Mutations in a helical minibinder against ribosome-binding factor A

The binder covered a surface of Flexistipes ribosome-binding factor A made of two helices and the strands and loops beside them. One target helix was rich in charged residues, the other presented a row of aliphatic side chains, and the strands and loops added valines, a methionine and a phenylalanine.

Target sequence: MQKGGYRDRRVAELLRQEISKLAEFSIKDPRVSGAVIVKVNVTKDLSLARVYVRSMFEDNLDEVLEGLKSSTGFIISQLNKKIRIRKIPDLEFIKDDTIEVASRIEELIEEIHKSDERNN

The starting design was a three-helix protein of 82 residues: SLLEARAKFVVKILMAFLKELKKRFGGDEELAKEITKSLSVLLSIFISRVKDVEDEEEFATLLRDIDFDYGKLERFLEKEAQ

Backbone model:
Amino acid sequence: MQKGGYRDRRVAELLRQEISKLAEFSIKDPRVSGAVIVKVNVTKDLSLARVYVRSMFEDNLDEVLEGLKSSTGFIISQLNKKIRIRKIPDLEFIKDDTIEVASRIEELIEEIHKSDERNN
Amino acid sequence: SLLEARAKFVVKILMAFLKELKKRFGGDEELAKEITKSLSVLLSIFISRVKDVEDEEEFATLLRDIDFDYGKLERFLEKEAQ
């Protein structure tokens, strides 16, 4: 906990974990069902946290983002209660765009499944 | 390489989860499809993240996150089965 970069990285990871828990257990808006908080980037002055989001249930990501945005006040209120830092960053919810190879991943899963069945 | 070994380990974990969830919920064809789709999404997320892992502590954190998201999927499937 001696380096500024290390502190920023720990704050970002703490935010990611707490927002993930809130989305799963505390936010009432059903639109956030299936939300996955992939990563959080926090500016060095802790003024802004960019929260990158995916959904397990592929076709509802826009709804998930709207639910999270609608719940921002609640999320910040809960973070203020749980995290004792001088300033909770403003939150910006962003689609995670790292998706590339859904069919390739399904092929990998299928290949592993077939190998297990064939006893090879 | 270490990256390749870690990626293969992540795949093995998610395949074990696939087998377990299909054993419990796979009698419902719609849930079986949802299990495969959801785990495919998680695989894409965590394969991308494993590229950014710098040490064993970060890899351990990634594995705990996989478990957290598995619990999320499991709870969803339990609700849908009722």

All complexes were modelled, and every effect on binding was computed from those models rather than measured. Each variant carried one mutation and was compared with its parent, the best design up to that point.

I45E changed an isoleucine in the binder's second helix that lay against the target's V36, V38 and R54. The mutation was computed to be strongly unfavorable, and the variant could not be placed reliably on the target. Although an arginine was nearby, burying a carboxylate against two valines probably cost more than any pairing could repay.

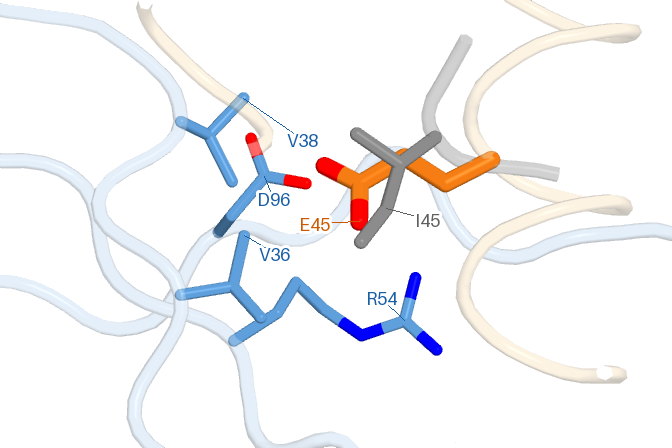
I45E laid onto the parent's pose, with the old side chain in gray, the new one in orange and the target's V36, V38, R54 and D96 in blue. Only one of the repeated predictions is pictured each time, with dashes for its possible hydrogen bonds; the description keeps to bonds found in a majority of the models.

One turn earlier in that helix, V41W replaced a valine that only grazed the target's R54, S55 and M56. This variant scored far below the parent, and its predicted binding mode was uncertain. Light contact need not mean spare room, and the indole ring may have been too large to fit.

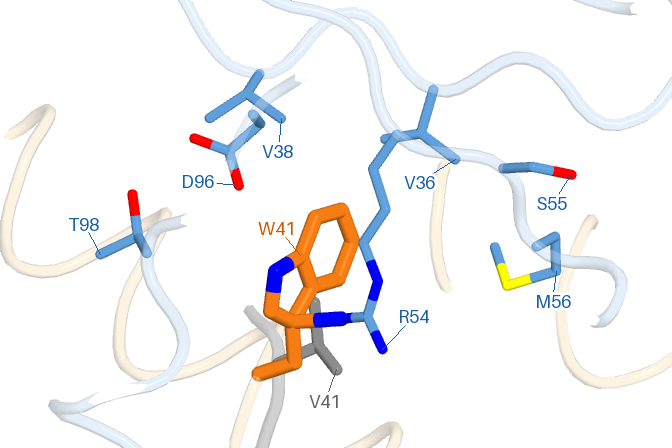
V41W with the target's V36, V38, R54, S55, M56, D96 and T98.

In the binder's first helix, A7E replaced an alanine that had no consistent contact with the target. The mutation was expected to help. E7 formed a salt bridge with the target's R104 and rested against L108, which suggests that glutamate suited the site through both its charged tip and its aliphatic stem.

Other contacts shifted too. Binder K8 gained packing and a salt bridge with target E111, while binder E4 came close to that same acid. Binder M15 lost target I112, and binder K19 lost its salt bridge to target D116. A7E was carried forward as the new parent.

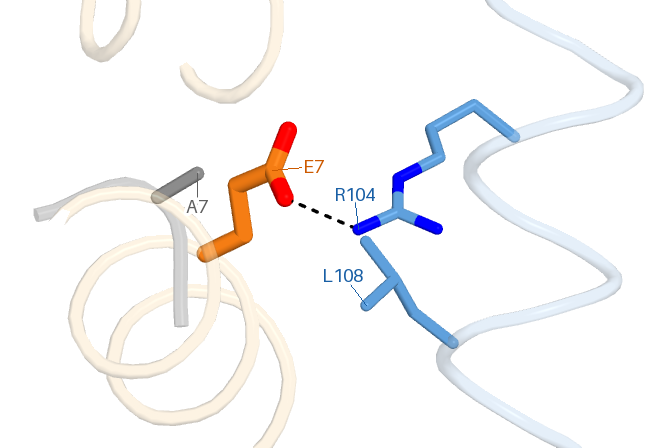
A7E with the target's R104 and L108.

E54D shortened a glutamate in a binder loop that formed a salt bridge with the target's R9. The variant scored about level with the parent and was not kept. Aspartate made the same bridge, so the extra length seemed unnecessary.

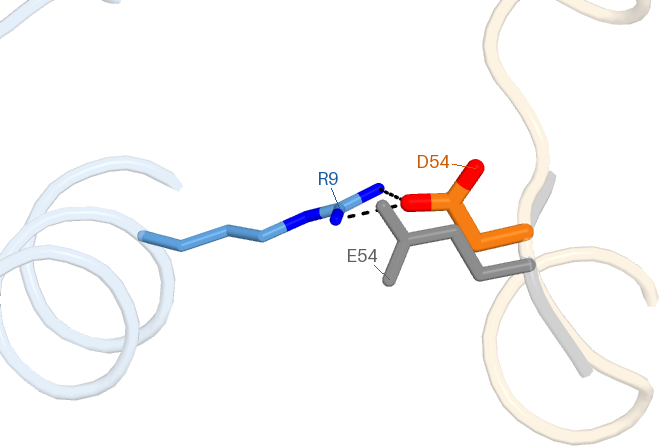
E54D with the target's R9.

I45L exchanged the binder isoleucine on the target's V36, V38 and R54 for its isomer. The swap was computed to be unfavorable. Leucine packed only on V38, and the neighboring binder S44 lost a hydrogen bond to target R54. Leucine branches one carbon farther from the backbone, and that shape probably matched the strand surface less well despite similar hydrophobicity.

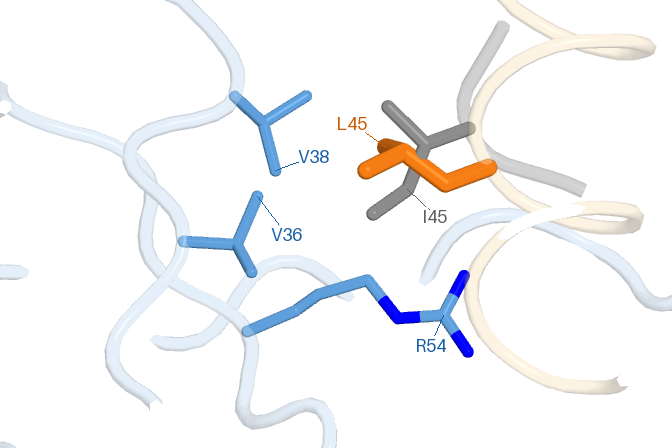
I45L with the target's V36, V38 and R54.

In the binder's third helix, D69N turned an aspartate that packed on the target's V36 and M56 into an amide. The variant scored far above the parent. Asparagine touched the same two residues, so the likely benefit was the removal of a charge from nonpolar surroundings with little change in shape.

Elsewhere, binder R49 gained a hydrogen bond to the backbone of target V38, binder E34 packed on target F57, and binder E54 packed on target R9. Binder D65 also no longer sat close to the like charge of target E13. The design with both A7E and D69N became the parent.

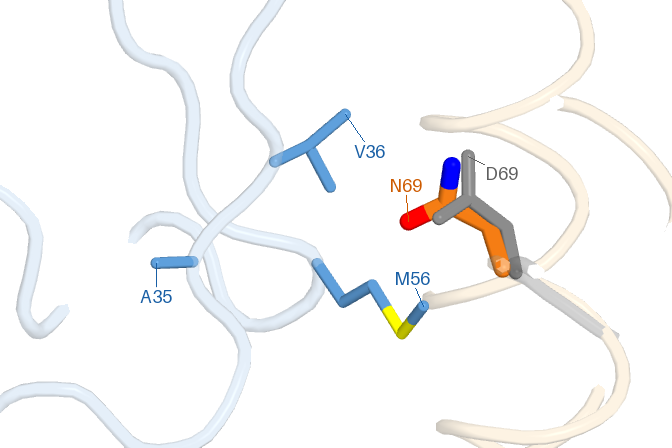
D69N with the target's A35, V36 and M56.

E54D was tried on this parent, where the binder glutamate both packed on the target's R9 and formed a salt bridge with it. Again the computed effect was negligible. Aspartate kept the bridge and gave up the packing, which apparently counted for little.

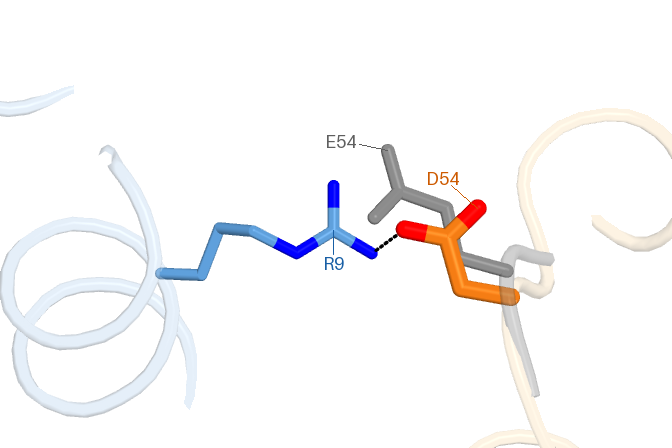
E54D on the A7E and D69N parent, with the target's R9.

F76Y added a hydroxyl to a phenylalanine in the binder's third helix that lay on the target's F57. It was expected neither to help nor to hurt. Tyrosine preserved the aromatic contact, though binder E34 lost its own contact with F57. The hydroxyl seemed to be tolerated without adding anything.

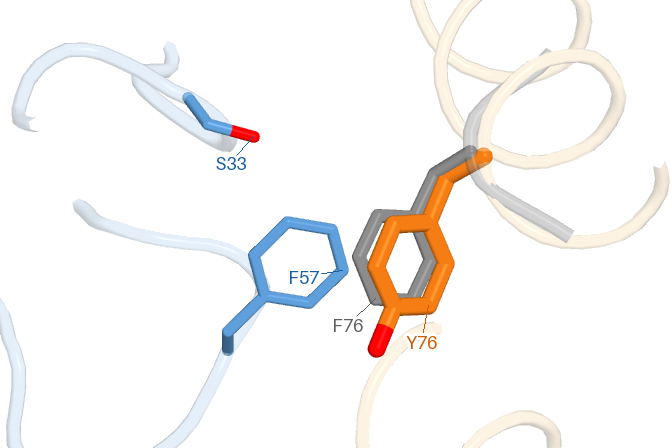
F76Y with the target's S33 and F57.

K72A truncated a lysine in the same helix that packed on the target's E24, G34 and M56 and donated a hydrogen bond to the backbone of A35. The variant scored close to the parent. Alanine merely brushed E24 and M56, so the contacts alone did not explain the result. The lysine's interactions may have only offset the cost of immobilizing and desolvating it.

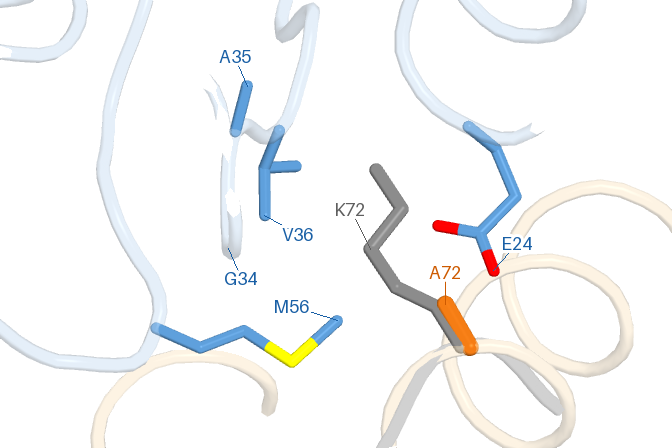
K72A with the target's E24, G34, A35, V36 and M56.

Back in the binder's second helix, S44N enlarged a serine in faint contact with the target's R54, I99, V101 and I105. The mutation was computed to be neutral. Asparagine skimmed the target's I99, V101, A102 and I105, a largely nonpolar group that probably offered its amide little.

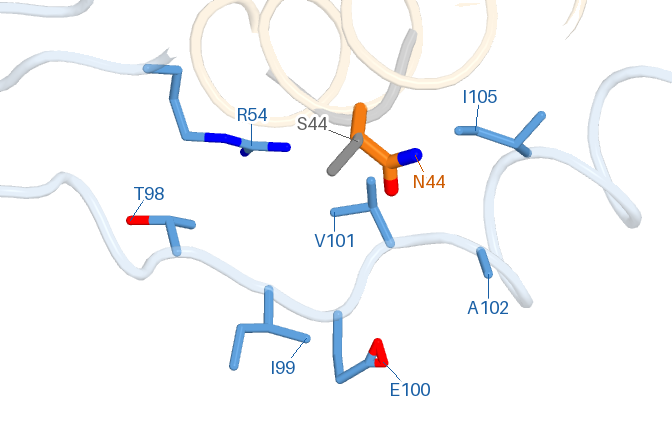
S44N with the target's R54, T98, I99, E100, V101, A102 and I105.

E54R reversed the charge of the binder loop glutamate that lay against the target's R9 and paired with it. The variant scored neither above nor below the parent to any real degree. The new arginine still packed on R9, now with two positive charges close together. Along with the aspartate variants, this suggested that the salt bridge contributed little, perhaps because water screened it.

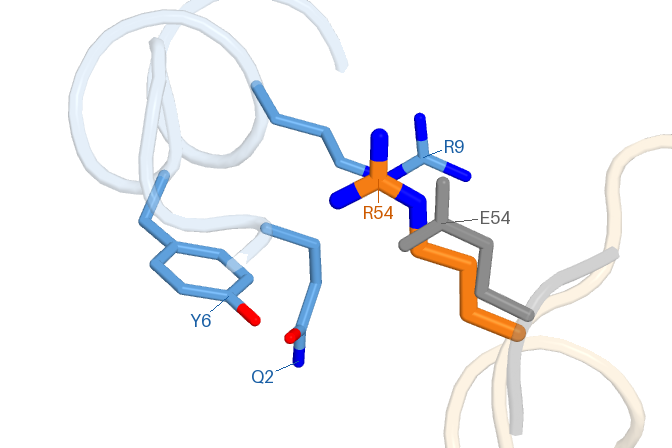
E54R with the target's Q2, Y6 and R9.

A5E placed a glutamate in the binder's first helix, where alanine had made no lasting contact with the target. No appreciable effect was predicted. The glutamate found no partner either, so unlike position 7 this site apparently offered an acid nothing within reach.

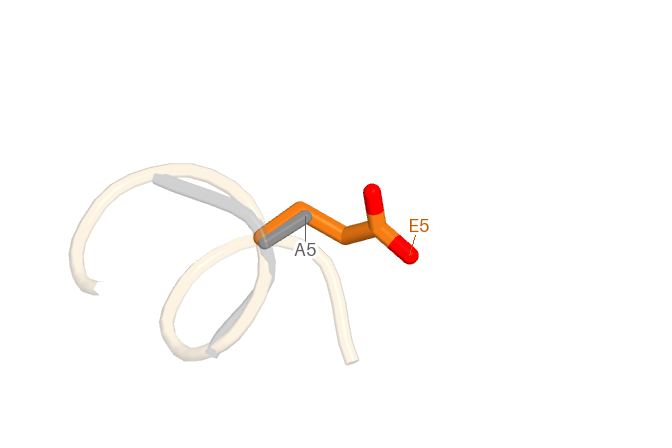
A5E, with no target residue close enough to be drawn.

I45L was repeated with A7E and D69N present, the binder isoleucine still resting on the target's V36, V38 and R54. Here it was expected to hurt badly. Leucine reached both valines but not R54, which binder V41 now touched, and binder R49 lost its hydrogen bond to the backbone of target V38. In both backgrounds leucine lost the R54 contact and a nearby hydrogen bond disappeared, suggesting that isoleucine's shape helped seat the whole helix.

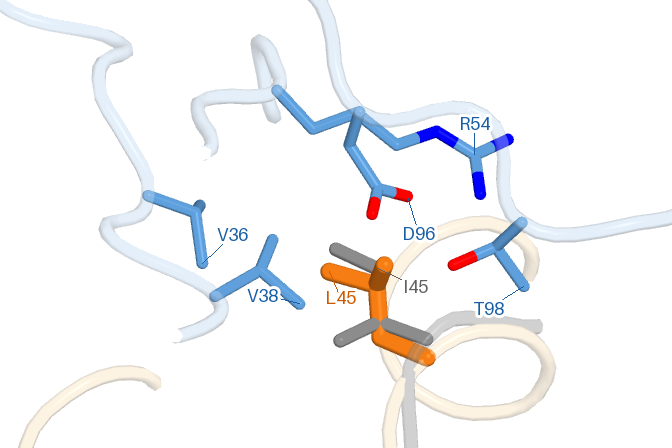
I45L on the A7E and D69N parent, with the target's V36, V38, R54, D96 and T98.

K8L replaced a lysine in the binder's first helix that packed on the target's E111 and I112 and formed a salt bridge with E111. The variant scored on a par with the parent. Leucine gave up the bridge but packed on the target's L108 as well as E111 and I112. Binder E4 was no longer close to target E111, and binder K72 lost target G34. Added packing and reduced repulsion may have balanced the missing ion pair.

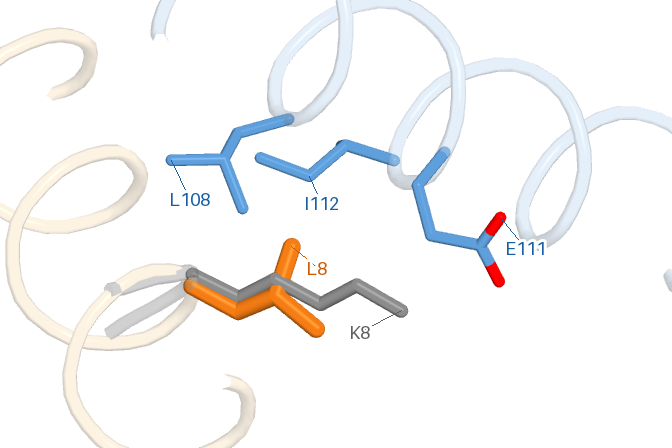
K8L with the target's L108, E111 and I112.

K51R altered a lysine in the binder's second helix that had only marginal contact with the target's V101. The computed outcome was essentially unchanged. Arginine grazed the target's V101 and R104, and exchanging one cation for another so loosely engaged probably mattered little.

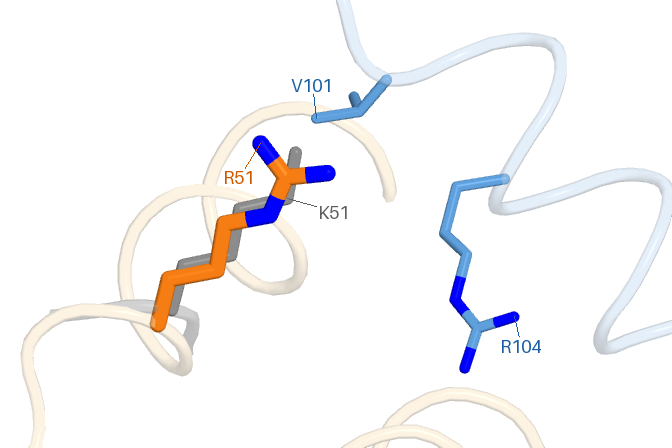
K51R with the target's V101 and R104.

N69Y put an aromatic ring in place of the binder asparagine on the target's V36 and M56. It scored about the same as the parent and was not adopted. Tyrosine kept V36, lost M56, and formed hydrogen bonds to the target's S20 and the backbone of I37.

Binder K72 traded its hydrogen bond to the backbone of target A35 for one to the backbone of S33 and gained a salt bridge with target E24. Binder K37 also took over from V41 in packing on target E58. That two such different uncharged residues did equally well at position 69 supported the idea that aspartate's charge had been the liability.

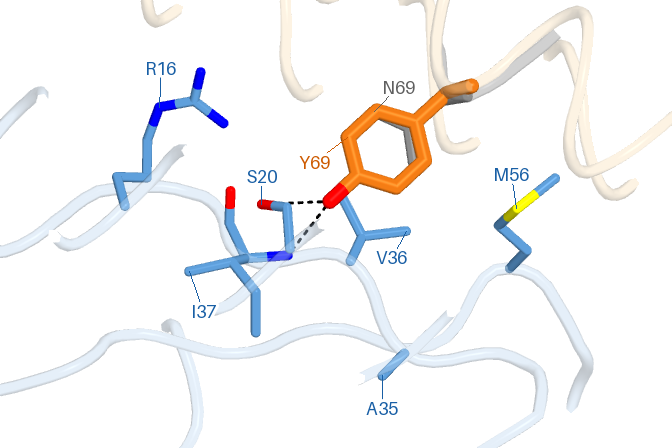
N69Y with the target's R16, S20, A35, V36, I37 and M56.

The best design overall carried A7E and D69N. It scored far above the starting design, and its interface was predicted with confidence.

Final sequence: SLLEAREKFVVKILMAFLKELKKRFGGDEELAKEITKSLSVLLSIFISRVKDVEDEEEFATLLRDIDFNYGKLERFLEKEAQ

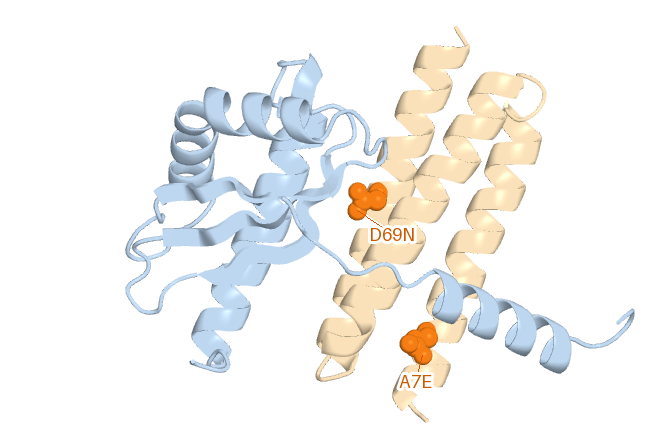
The whole final complex, with the target in pale blue, the binder in pale orange and the side chains at binder positions 7 and 69 as orange spheres.

The predictions favored a close, uncharged fit over the target's V36, V38 and M56. That meant isoleucine at binder position 45, a modest side chain such as valine at 41, and a neutral residue at 69, either asparagine or tyrosine. On the target's aliphatic helix they favored glutamate at binder position 7, within reach of R104 and L108.

The rest of the modelled interface included binder V11, L43 and I47 along that helix, binder L42 and L73 on target M56, and binder F68 across target S20, K21, E24 and F25. Binder D65 and R75 paired with target R16 and E24, respectively. None of these positions was mutated, so their individual weight remained unknown. Either phenylalanine or tyrosine at binder position 76 served against target F57, and the substitutions tried at binder positions 5, 8, 44, 51, 54 and 72 made little computed difference, even when a salt bridge or hydrogen bond was lost. What the predictions argued against was an acid at binder position 45 or 69, leucine at 45, and the bulk of tryptophan at 41.